# Minibinder designs against a DUF3088 domain-containing protein

The target is a DUF3088 domain-containing protein from Bacteroidota.

Target sequence: MIQLFLLNPDFIDPKADKNGTVYYCPDCAIIEGILSYYPELRKELDIVYVDFETPRTGIVALIGEENQGSPVVIISKEETHNVDVSYFTAYGDVLFINSTTLIAKFLSEKYNVGLMHP

Starting binder: GLVPADDRLSEAERRQVFQLLEYYVRFRKRARREGGAAARSFRAFKRRFRDIMRKYWDRLTPAQRAEALALLAQ

Predicted structure:
């Protein structure tokens, strides 16, 4: 099963400001836009929403503390049948992509949906 | 409860721990349903899940531990 981790929107970031400004993650918004254009993708993915604050324990459990960036696509090495993983990063028993551009490419190529315009 | 205030989880930490518990339960259900590669994937994940839960377990209150055990019993 292919997992996609996304940040919940509407978070506060004290490192950005002390005024309680509400943010969303722009990279996660790009992936949400793809899912909005091609809603059938939601059936193909195990989509997991996590809070902004670290530790992002679900991500840490799969790819470690150093790779908590979101969005991220994760697949088990045991579940790579019919998946091109040539550009994934290895971490123990799993493979992951944490680049928004590569995630979009992966979704387009795997599921035959539109490509991100250059 | 019996957890000193300076050892308690922050609200953010508590939410993240329970999100992990919910993810674990969902992954276990898939592994039981599908067997094979899914079951092998779950066993590898379970080891890391246990390591993370050891870091947080003693910082949960008795009520939070009861809630966690109820989730794990599903």
């Amino acid at each position: 099963m292919i997992q996609l981790f996304l940040l919940n929107p509407d978070f506060i970031d004290p490192k950005a400001d002390k005024n309680g400004t509400v943010y969303y993650c722009p990279d996660c918004a790009i992936i949400e836009g793809i899912l909005s254009y091609y809603p059938e993708l939601r059936k193909e993915l195990d989509i997991v929403y996590v809070d902004f604050e670290t530790p992002r324990t679900g991500i840490v459990a799969l790819i470690g503390e150093e790779n908590q960036g979101s969005p991220v696509v994760i697949i088990s090495k045991e579940e790579t049948h019919n998946v091109d993983v040539s550009y994934f990063t290895a971490y123990g028993d799993v493979l992951f992509i944490n680049s928004t551009t590569l995630i979009a490419k992966f979704l387009s190529e795997k599921y035959n949906v539109g490509l991100m315009h250059p | 409860g019996l957890v000193p205030a300076d050892d308690r989880l922050s609200e953010a930490e508590r939410r993240q721990v329970f999100q992990l518990l919910e993810y674990y339960v969902r992954f276990r259900k898939r592994a039981r349903r599908e067997g094979g590669a899914a079951a092998r994937s779950f066993r590898a994940f379970k080891r890391r899940f246990r390591d993370i839960m050891r870091k947080y377990w003693d910082r949960l209150t008795p009520a939070q531990r009861a809630e966690a055990l109820a989730l794990l019993a599903q």

All structures and binding outcomes here are computed predictions, not measurements.

## Design 1: p.Tyr23Met

With p.Tyr23Met in the binder's first helix, predicted binding is much stronger. Tyrosine packs against target Phe5, Val48 and Leu62; methionine trades Val48 for Gly58. Binder Gln19 shifts from target Asp51 to Val48 and the Tyr49 backbone. A flexible, nonpolar chain probably fits this hydrophobic patch better, and this becomes the baseline.

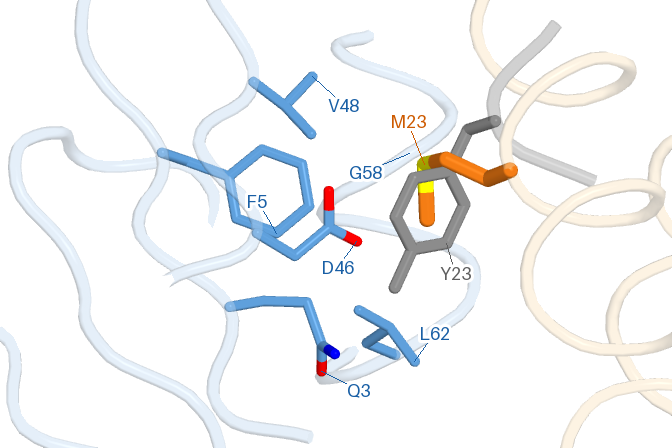
The p.Tyr23Met replacement, old side chain gray and new orange, with target residues including Phe5, Gly58 and Leu62 in blue. Dashes in these pictures mark polar contacts in a single prediction; the discussion ignores those that don't recur across predictions.

## Design 2: p.Arg40His

In the second helix, p.Arg40His is expected to hurt. Histidine still rests against target Glu78 but loses arginine's salt bridge to it, which may be the cost in this baseline. Arginine stays.

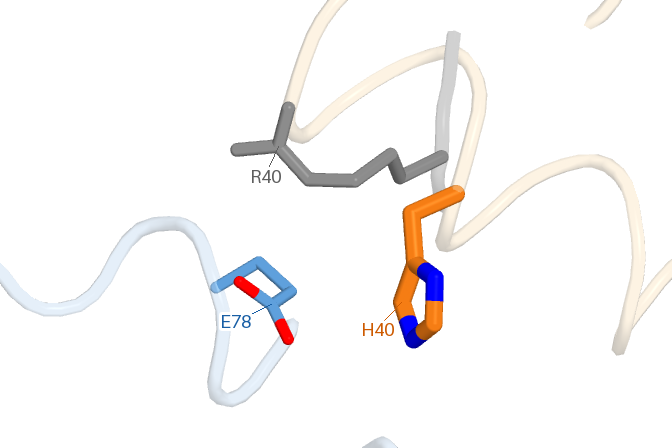
The p.Arg40His replacement beside target Glu78.

## Design 3: p.Met23Arg

Predicted binding is far weaker with p.Met23Arg. Arginine leaves target Phe5, Gly58 and Leu62 to hydrogen-bond with Gln3, pair with Asp46 and lean on Val48. These polar contacts apparently cannot make up for the lost hydrophobic packing, so methionine remains.

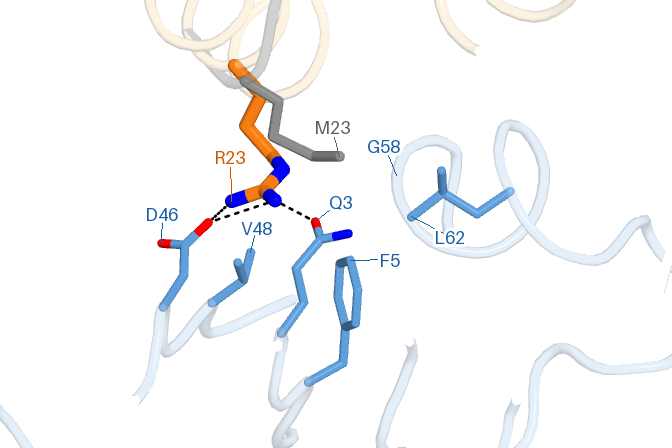
The p.Met23Arg replacement among target Gln3, Phe5, Asp46 and Leu62.

## Design 4: p.Arg48Glu

The charge reversal p.Arg48Glu weakens predicted binding and is dropped. Glutamate keeps contact with target Ala61 but loses arginine's hydrogen bonds to the Ala61 and Leu62 backbone. Binder Arg47 takes over the salt bridge to target Asp93. The likelier cost is therefore that glutamate cannot donate hydrogen bonds to backbone carbonyls.

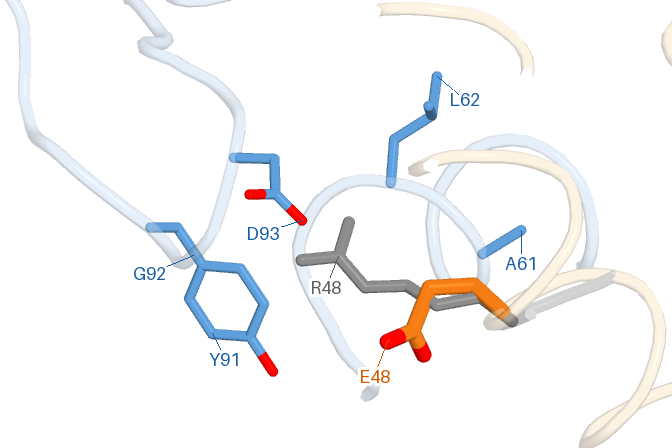
The p.Arg48Glu replacement near target Ala61, Leu62 and Asp93.

## Design 5: p.Gln19Glu

The replacement p.Gln19Glu is expected to hurt. Glutamine lies against target Val48 and hydrogen-bonds to the Tyr49 backbone, whereas glutamate only grazes Tyr49. The shapes are similar, so losing the amide donor or adding charge near target Asp51 is probably responsible. The baseline stands.

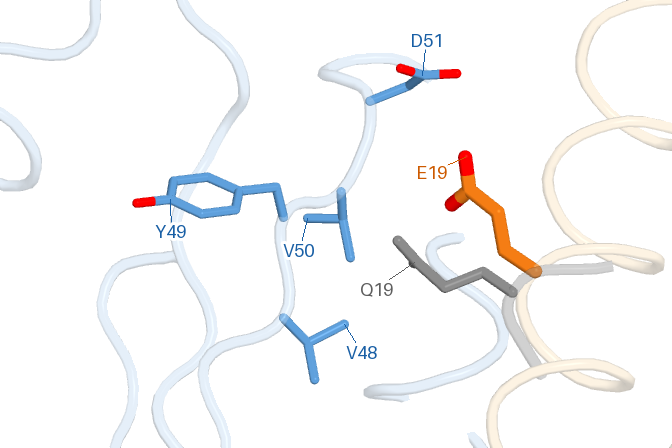
The p.Gln19Glu replacement beside target Val48, Tyr49 and Asp51.

## Design 6: p.Leu20Gln, p.Phe27Met, p.Arg40His

Together, p.Leu20Gln, p.Phe27Met and p.Arg40His make predicted binding much weaker and are discarded. The original side chains contact target Thr57, Gln3 and Glu78, respectively, but the variant cannot be placed reliably. His40 is unfavorable alone in design 2; what the other replacements add is unresolved.

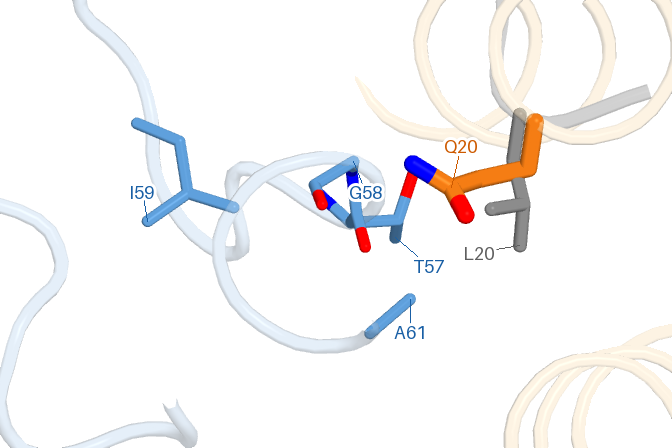
The p.Leu20Gln replacement near target Thr57 and Gly58, overlaid on the baseline's pose.

## Design 7: p.Ala44Tyr

Predicted binding is stronger with p.Ala44Tyr, which joins the baseline. Both side chains in this second-helix position pack against target Asp93, while binder Arg48 loses its salt bridge there. The ring may bury more surface, though the contacts alone do not explain the gain.

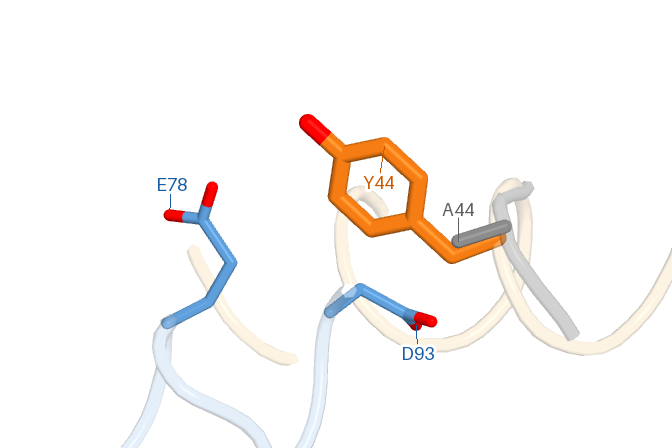
The p.Ala44Tyr replacement with target Glu78 and Asp93.

## Design 8: p.Gln19Leu, p.Arg40Ser, p.Arg48Ile

Combining p.Gln19Leu, p.Arg40Ser and p.Arg48Ile is expected to hurt badly, and none is kept. No dependable pose emerges. The new side chains cannot reproduce the bonds to the target's Tyr49 backbone, Glu78 side chain, and Val60 and Ala61 backbone, but their individual costs are unknown.

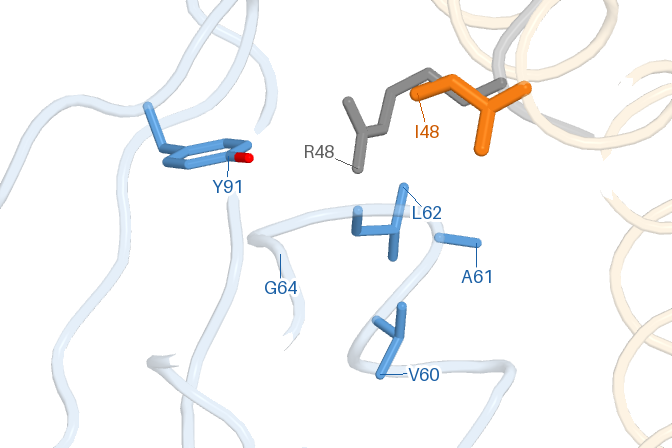
The p.Arg48Ile replacement near target Val60, Ala61 and Leu62.

## Design 9: p.Phe45Trp

With p.Phe45Trp, predicted binding becomes far weaker. Phenylalanine in the second helix covers target Ala61 and Leu62, while tryptophan retains only Leu62. The larger ring probably fits poorly against this target helix, and phenylalanine stays.

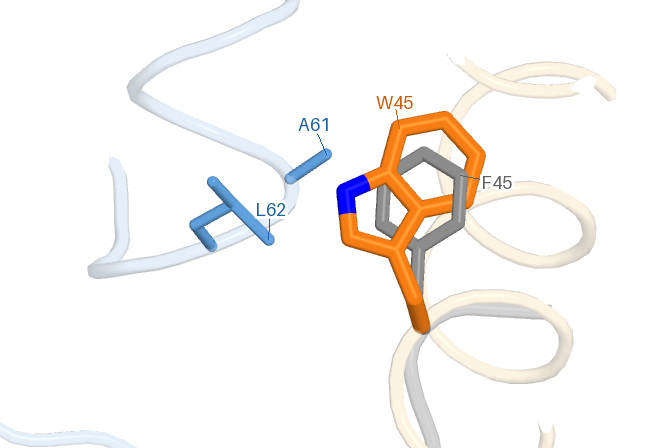
The p.Phe45Trp replacement against target Ala61 and Leu62.

## Design 10: p.Phe27Tyr

In the first helix, p.Phe27Tyr is expected to help. Phenylalanine packs against target Met1 and Gln3. Tyrosine keeps Met1, adds Asp46, and hydrogen-bonds to Gln3 and Asp46. Its hydroxyl seems well matched to these polar strand residues, and it is carried forward.

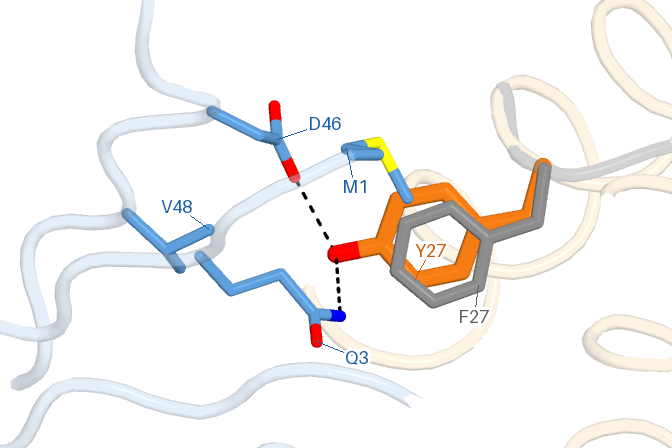
The p.Phe27Tyr replacement with target Met1, Gln3 and Asp46.

## Design 11: p.Arg15Asn

Predicted binding is essentially unchanged by p.Arg15Asn. Arginine forms a salt bridge with target Asp51, which the shorter asparagine hardly reaches. That pairing appears dispensable, although the baseline retains arginine.

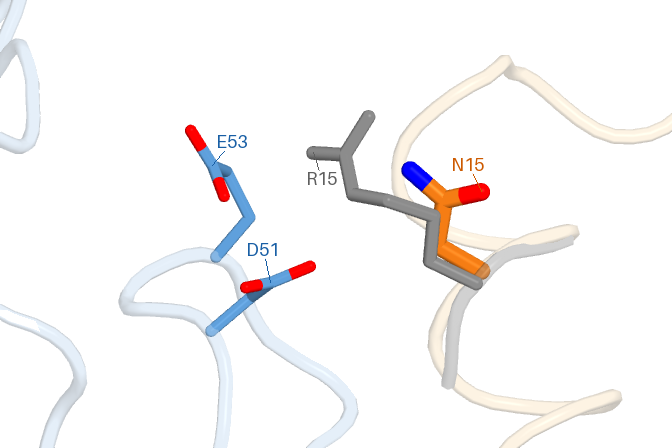
The p.Arg15Asn replacement near target Asp51 and Glu53.

## Design 12: p.Gln16Lys, p.Arg26Lys, p.Tyr44His

The set p.Gln16Lys, p.Arg26Lys and p.Tyr44His greatly weakens predicted binding and is not adopted. In the baseline, binder Gln16 bonds to the backbone of target Asp51 and Glu53, and binder Arg26 pairs with target Asp46. Binder Tyr44 now bonds to the target's Leu62 backbone and packs against Leu62, Gly92, Asp93 and Val94. The variant's pose is too uncertain to show which loss matters.

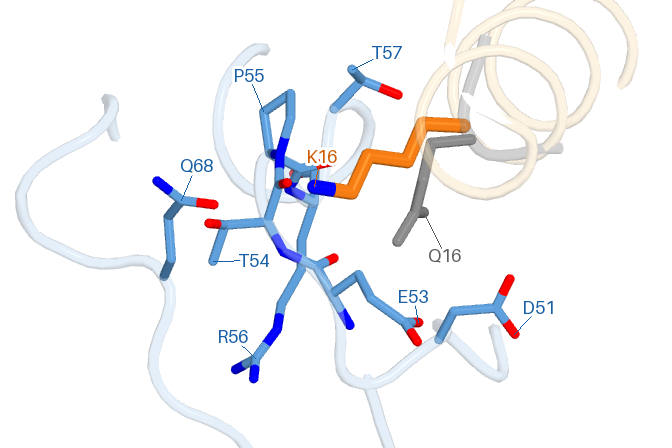
The p.Gln16Lys replacement near target Asp51, Glu53 and Thr57, overlaid on the baseline's pose.

## Design 13: p.Gln16Arg

On its own, p.Gln16Arg is expected to hurt severely. Glutamine sits against target Thr57 and bonds to the backbone of the Asp51–Glu53 loop; arginine yields no trustworthy pose. Despite the acidic neighbors, the site seems to need a compact amide more than a long cation. Glutamine remains.

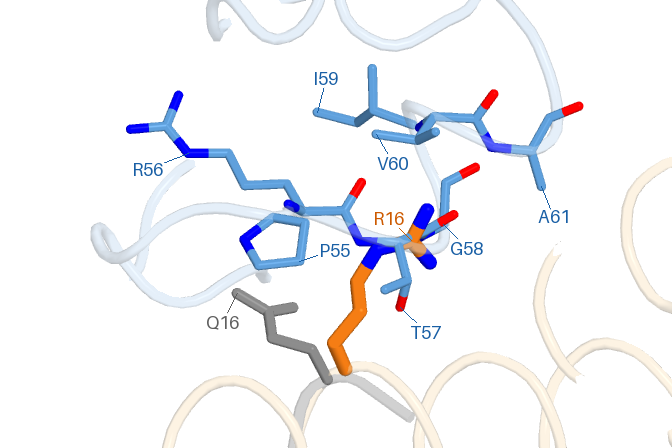
The p.Gln16Arg replacement near target Pro55, Arg56 and Thr57, overlaid on the baseline's pose.

## Design 14: p.Ala12Ser, p.Arg48Asn, p.Arg50Gln

With p.Ala12Ser, p.Arg48Asn and p.Arg50Gln, predicted binding is stronger, and all enter the baseline. Serine keeps alanine's contact with target Glu53 and adds a hydrogen bond to Asp51. Asparagine preserves the bond to the target's Ala61 backbone but not to Val60's. Neither residue at binder position 50 engages the target consistently. Binder Gln16 also gains contacts with target Asp51, Pro55 and Arg56. No single replacement can be credited.

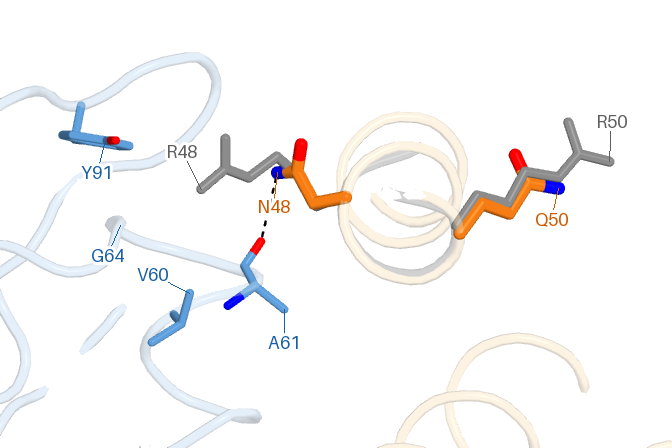
The p.Arg48Asn and p.Arg50Gln replacements, with target Val60 and Ala61.

## Design 15: p.Arg26Lys

The replacement p.Arg26Lys is expected to make little difference and is not retained. Lysine keeps arginine's salt bridge to target Asp46, so either cation seems adequate. This suggests that design 12 suffers mainly from its changes at binder positions 16 or 44.

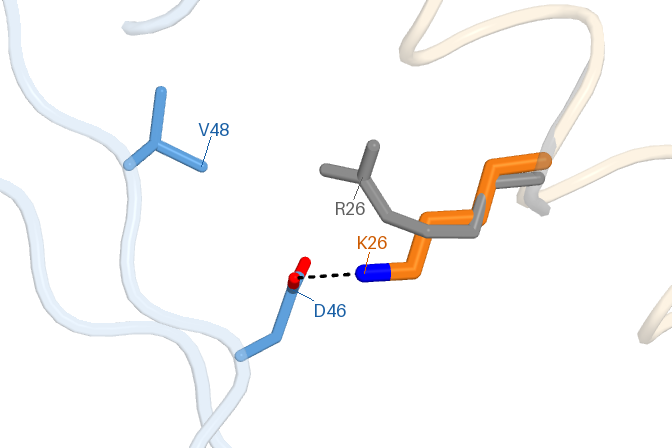
The p.Arg26Lys replacement beside target Asp46 and Val48.

## Design 16: p.Gln19Ile, p.Ala38Ser, p.Asn48Tyr

Predicted binding is much weaker under p.Gln19Ile, p.Ala38Ser and p.Asn48Tyr, so the baseline holds. Binder Ala38 only brushes target Glu79, whereas the replaced amides bond to the backbone of target Tyr49 and Ala61. Losing those amides is a plausible cause, but with no reliable pose or single replacements this remains uncertain.

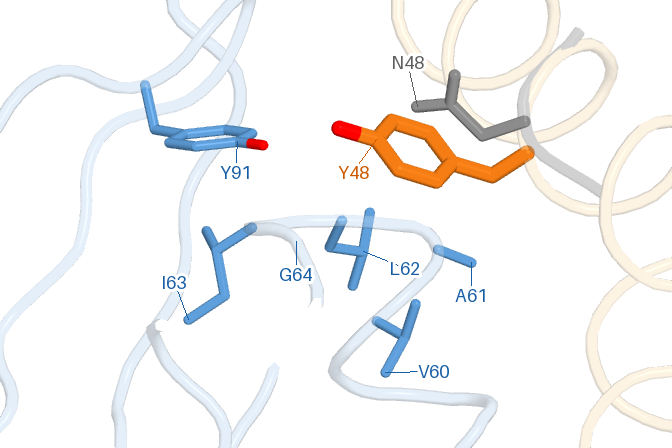
The p.Asn48Tyr replacement near target Val60, Ala61 and Leu62, overlaid on the baseline's pose.

## Design 17: p.Tyr56Phe

Predicted binding stays about level with p.Tyr56Phe. Tyrosine in the second helix skims target Pro55 and Thr57, and phenylalanine settles against Thr57. The hydroxyl seems unimportant at this edge, and the baseline is unchanged.

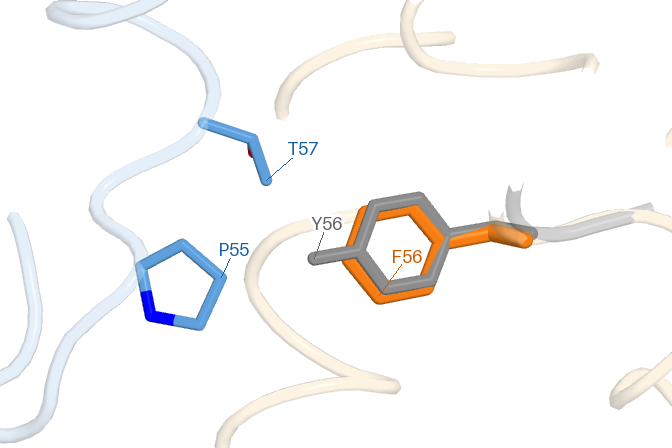
The p.Tyr56Phe replacement near target Pro55 and Thr57.

## Design 18: p.Arg40His

On the current baseline, p.Arg40His leaves predicted binding about the same and is not kept. As in design 2, histidine touches target Glu78 without the salt bridge. The contacts do not explain the different outcome; the intervening replacements may make that bridge less necessary.

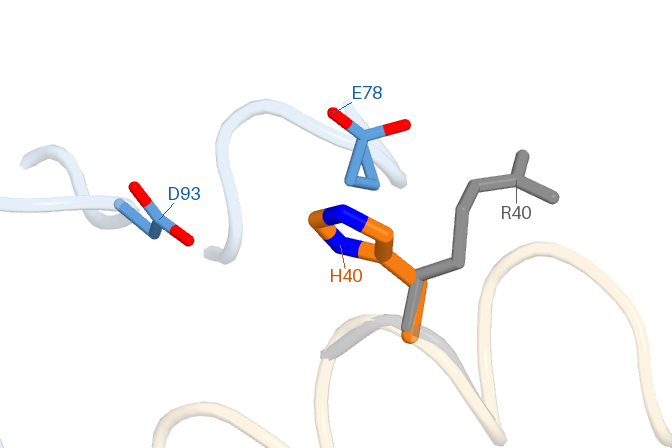
The p.Arg40His replacement with target Glu78 and Asp93.

## The final binder

Design 14 is the best overall, with a confidently modelled interface and far stronger predicted binding than the start. It carries p.Ala12Ser, p.Tyr23Met, p.Phe27Tyr, p.Ala44Tyr, p.Arg48Asn and p.Arg50Gln.

Final sequence: GLVPADDRLSESERRQVFQLLEMYVRYRKRARREGGAAARSFRYFKRNFQDIMRKYWDRLTPAQRAEALALLAQ

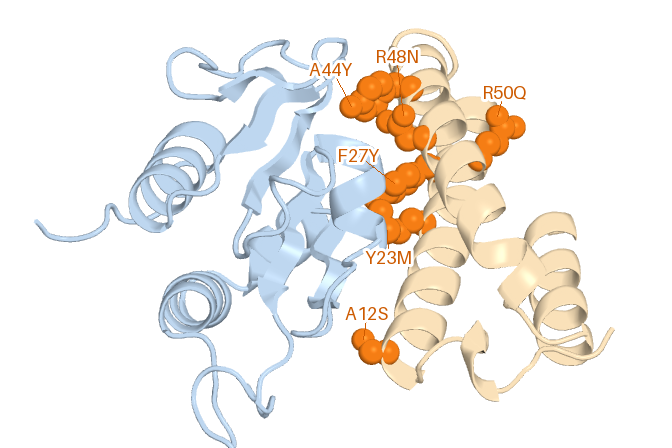
The final complex, with the target pale blue, the binder pale orange and side chains that differ from the start as orange spheres.

## What this target wants

The predictions favor a well-fitted hydrophobic center: binder Met23 against target Phe5 and Gly58, and binder Phe45 against target Ala61 and Leu62. Around it, they favor tyrosine at binder position 27, facing target Asp46, and at position 44, reaching target Leu62 and the Gly92–Val94 stretch.

They also favor side chains that hydrogen-bond to the target's backbone: binder Gln16 at the loop around target Glu53, binder Gln19 at target Tyr49, and binder Asn48 or Arg48 at target Ala61.

Salt bridges appear more negotiable. Binder position 15 tolerates asparagine, position 26 accepts lysine, and the value of Arg40 depends on the surrounding design. The predictions argue against arginine at binder positions 16 and 23, glutamate at 19 and 48, and tryptophan at 45.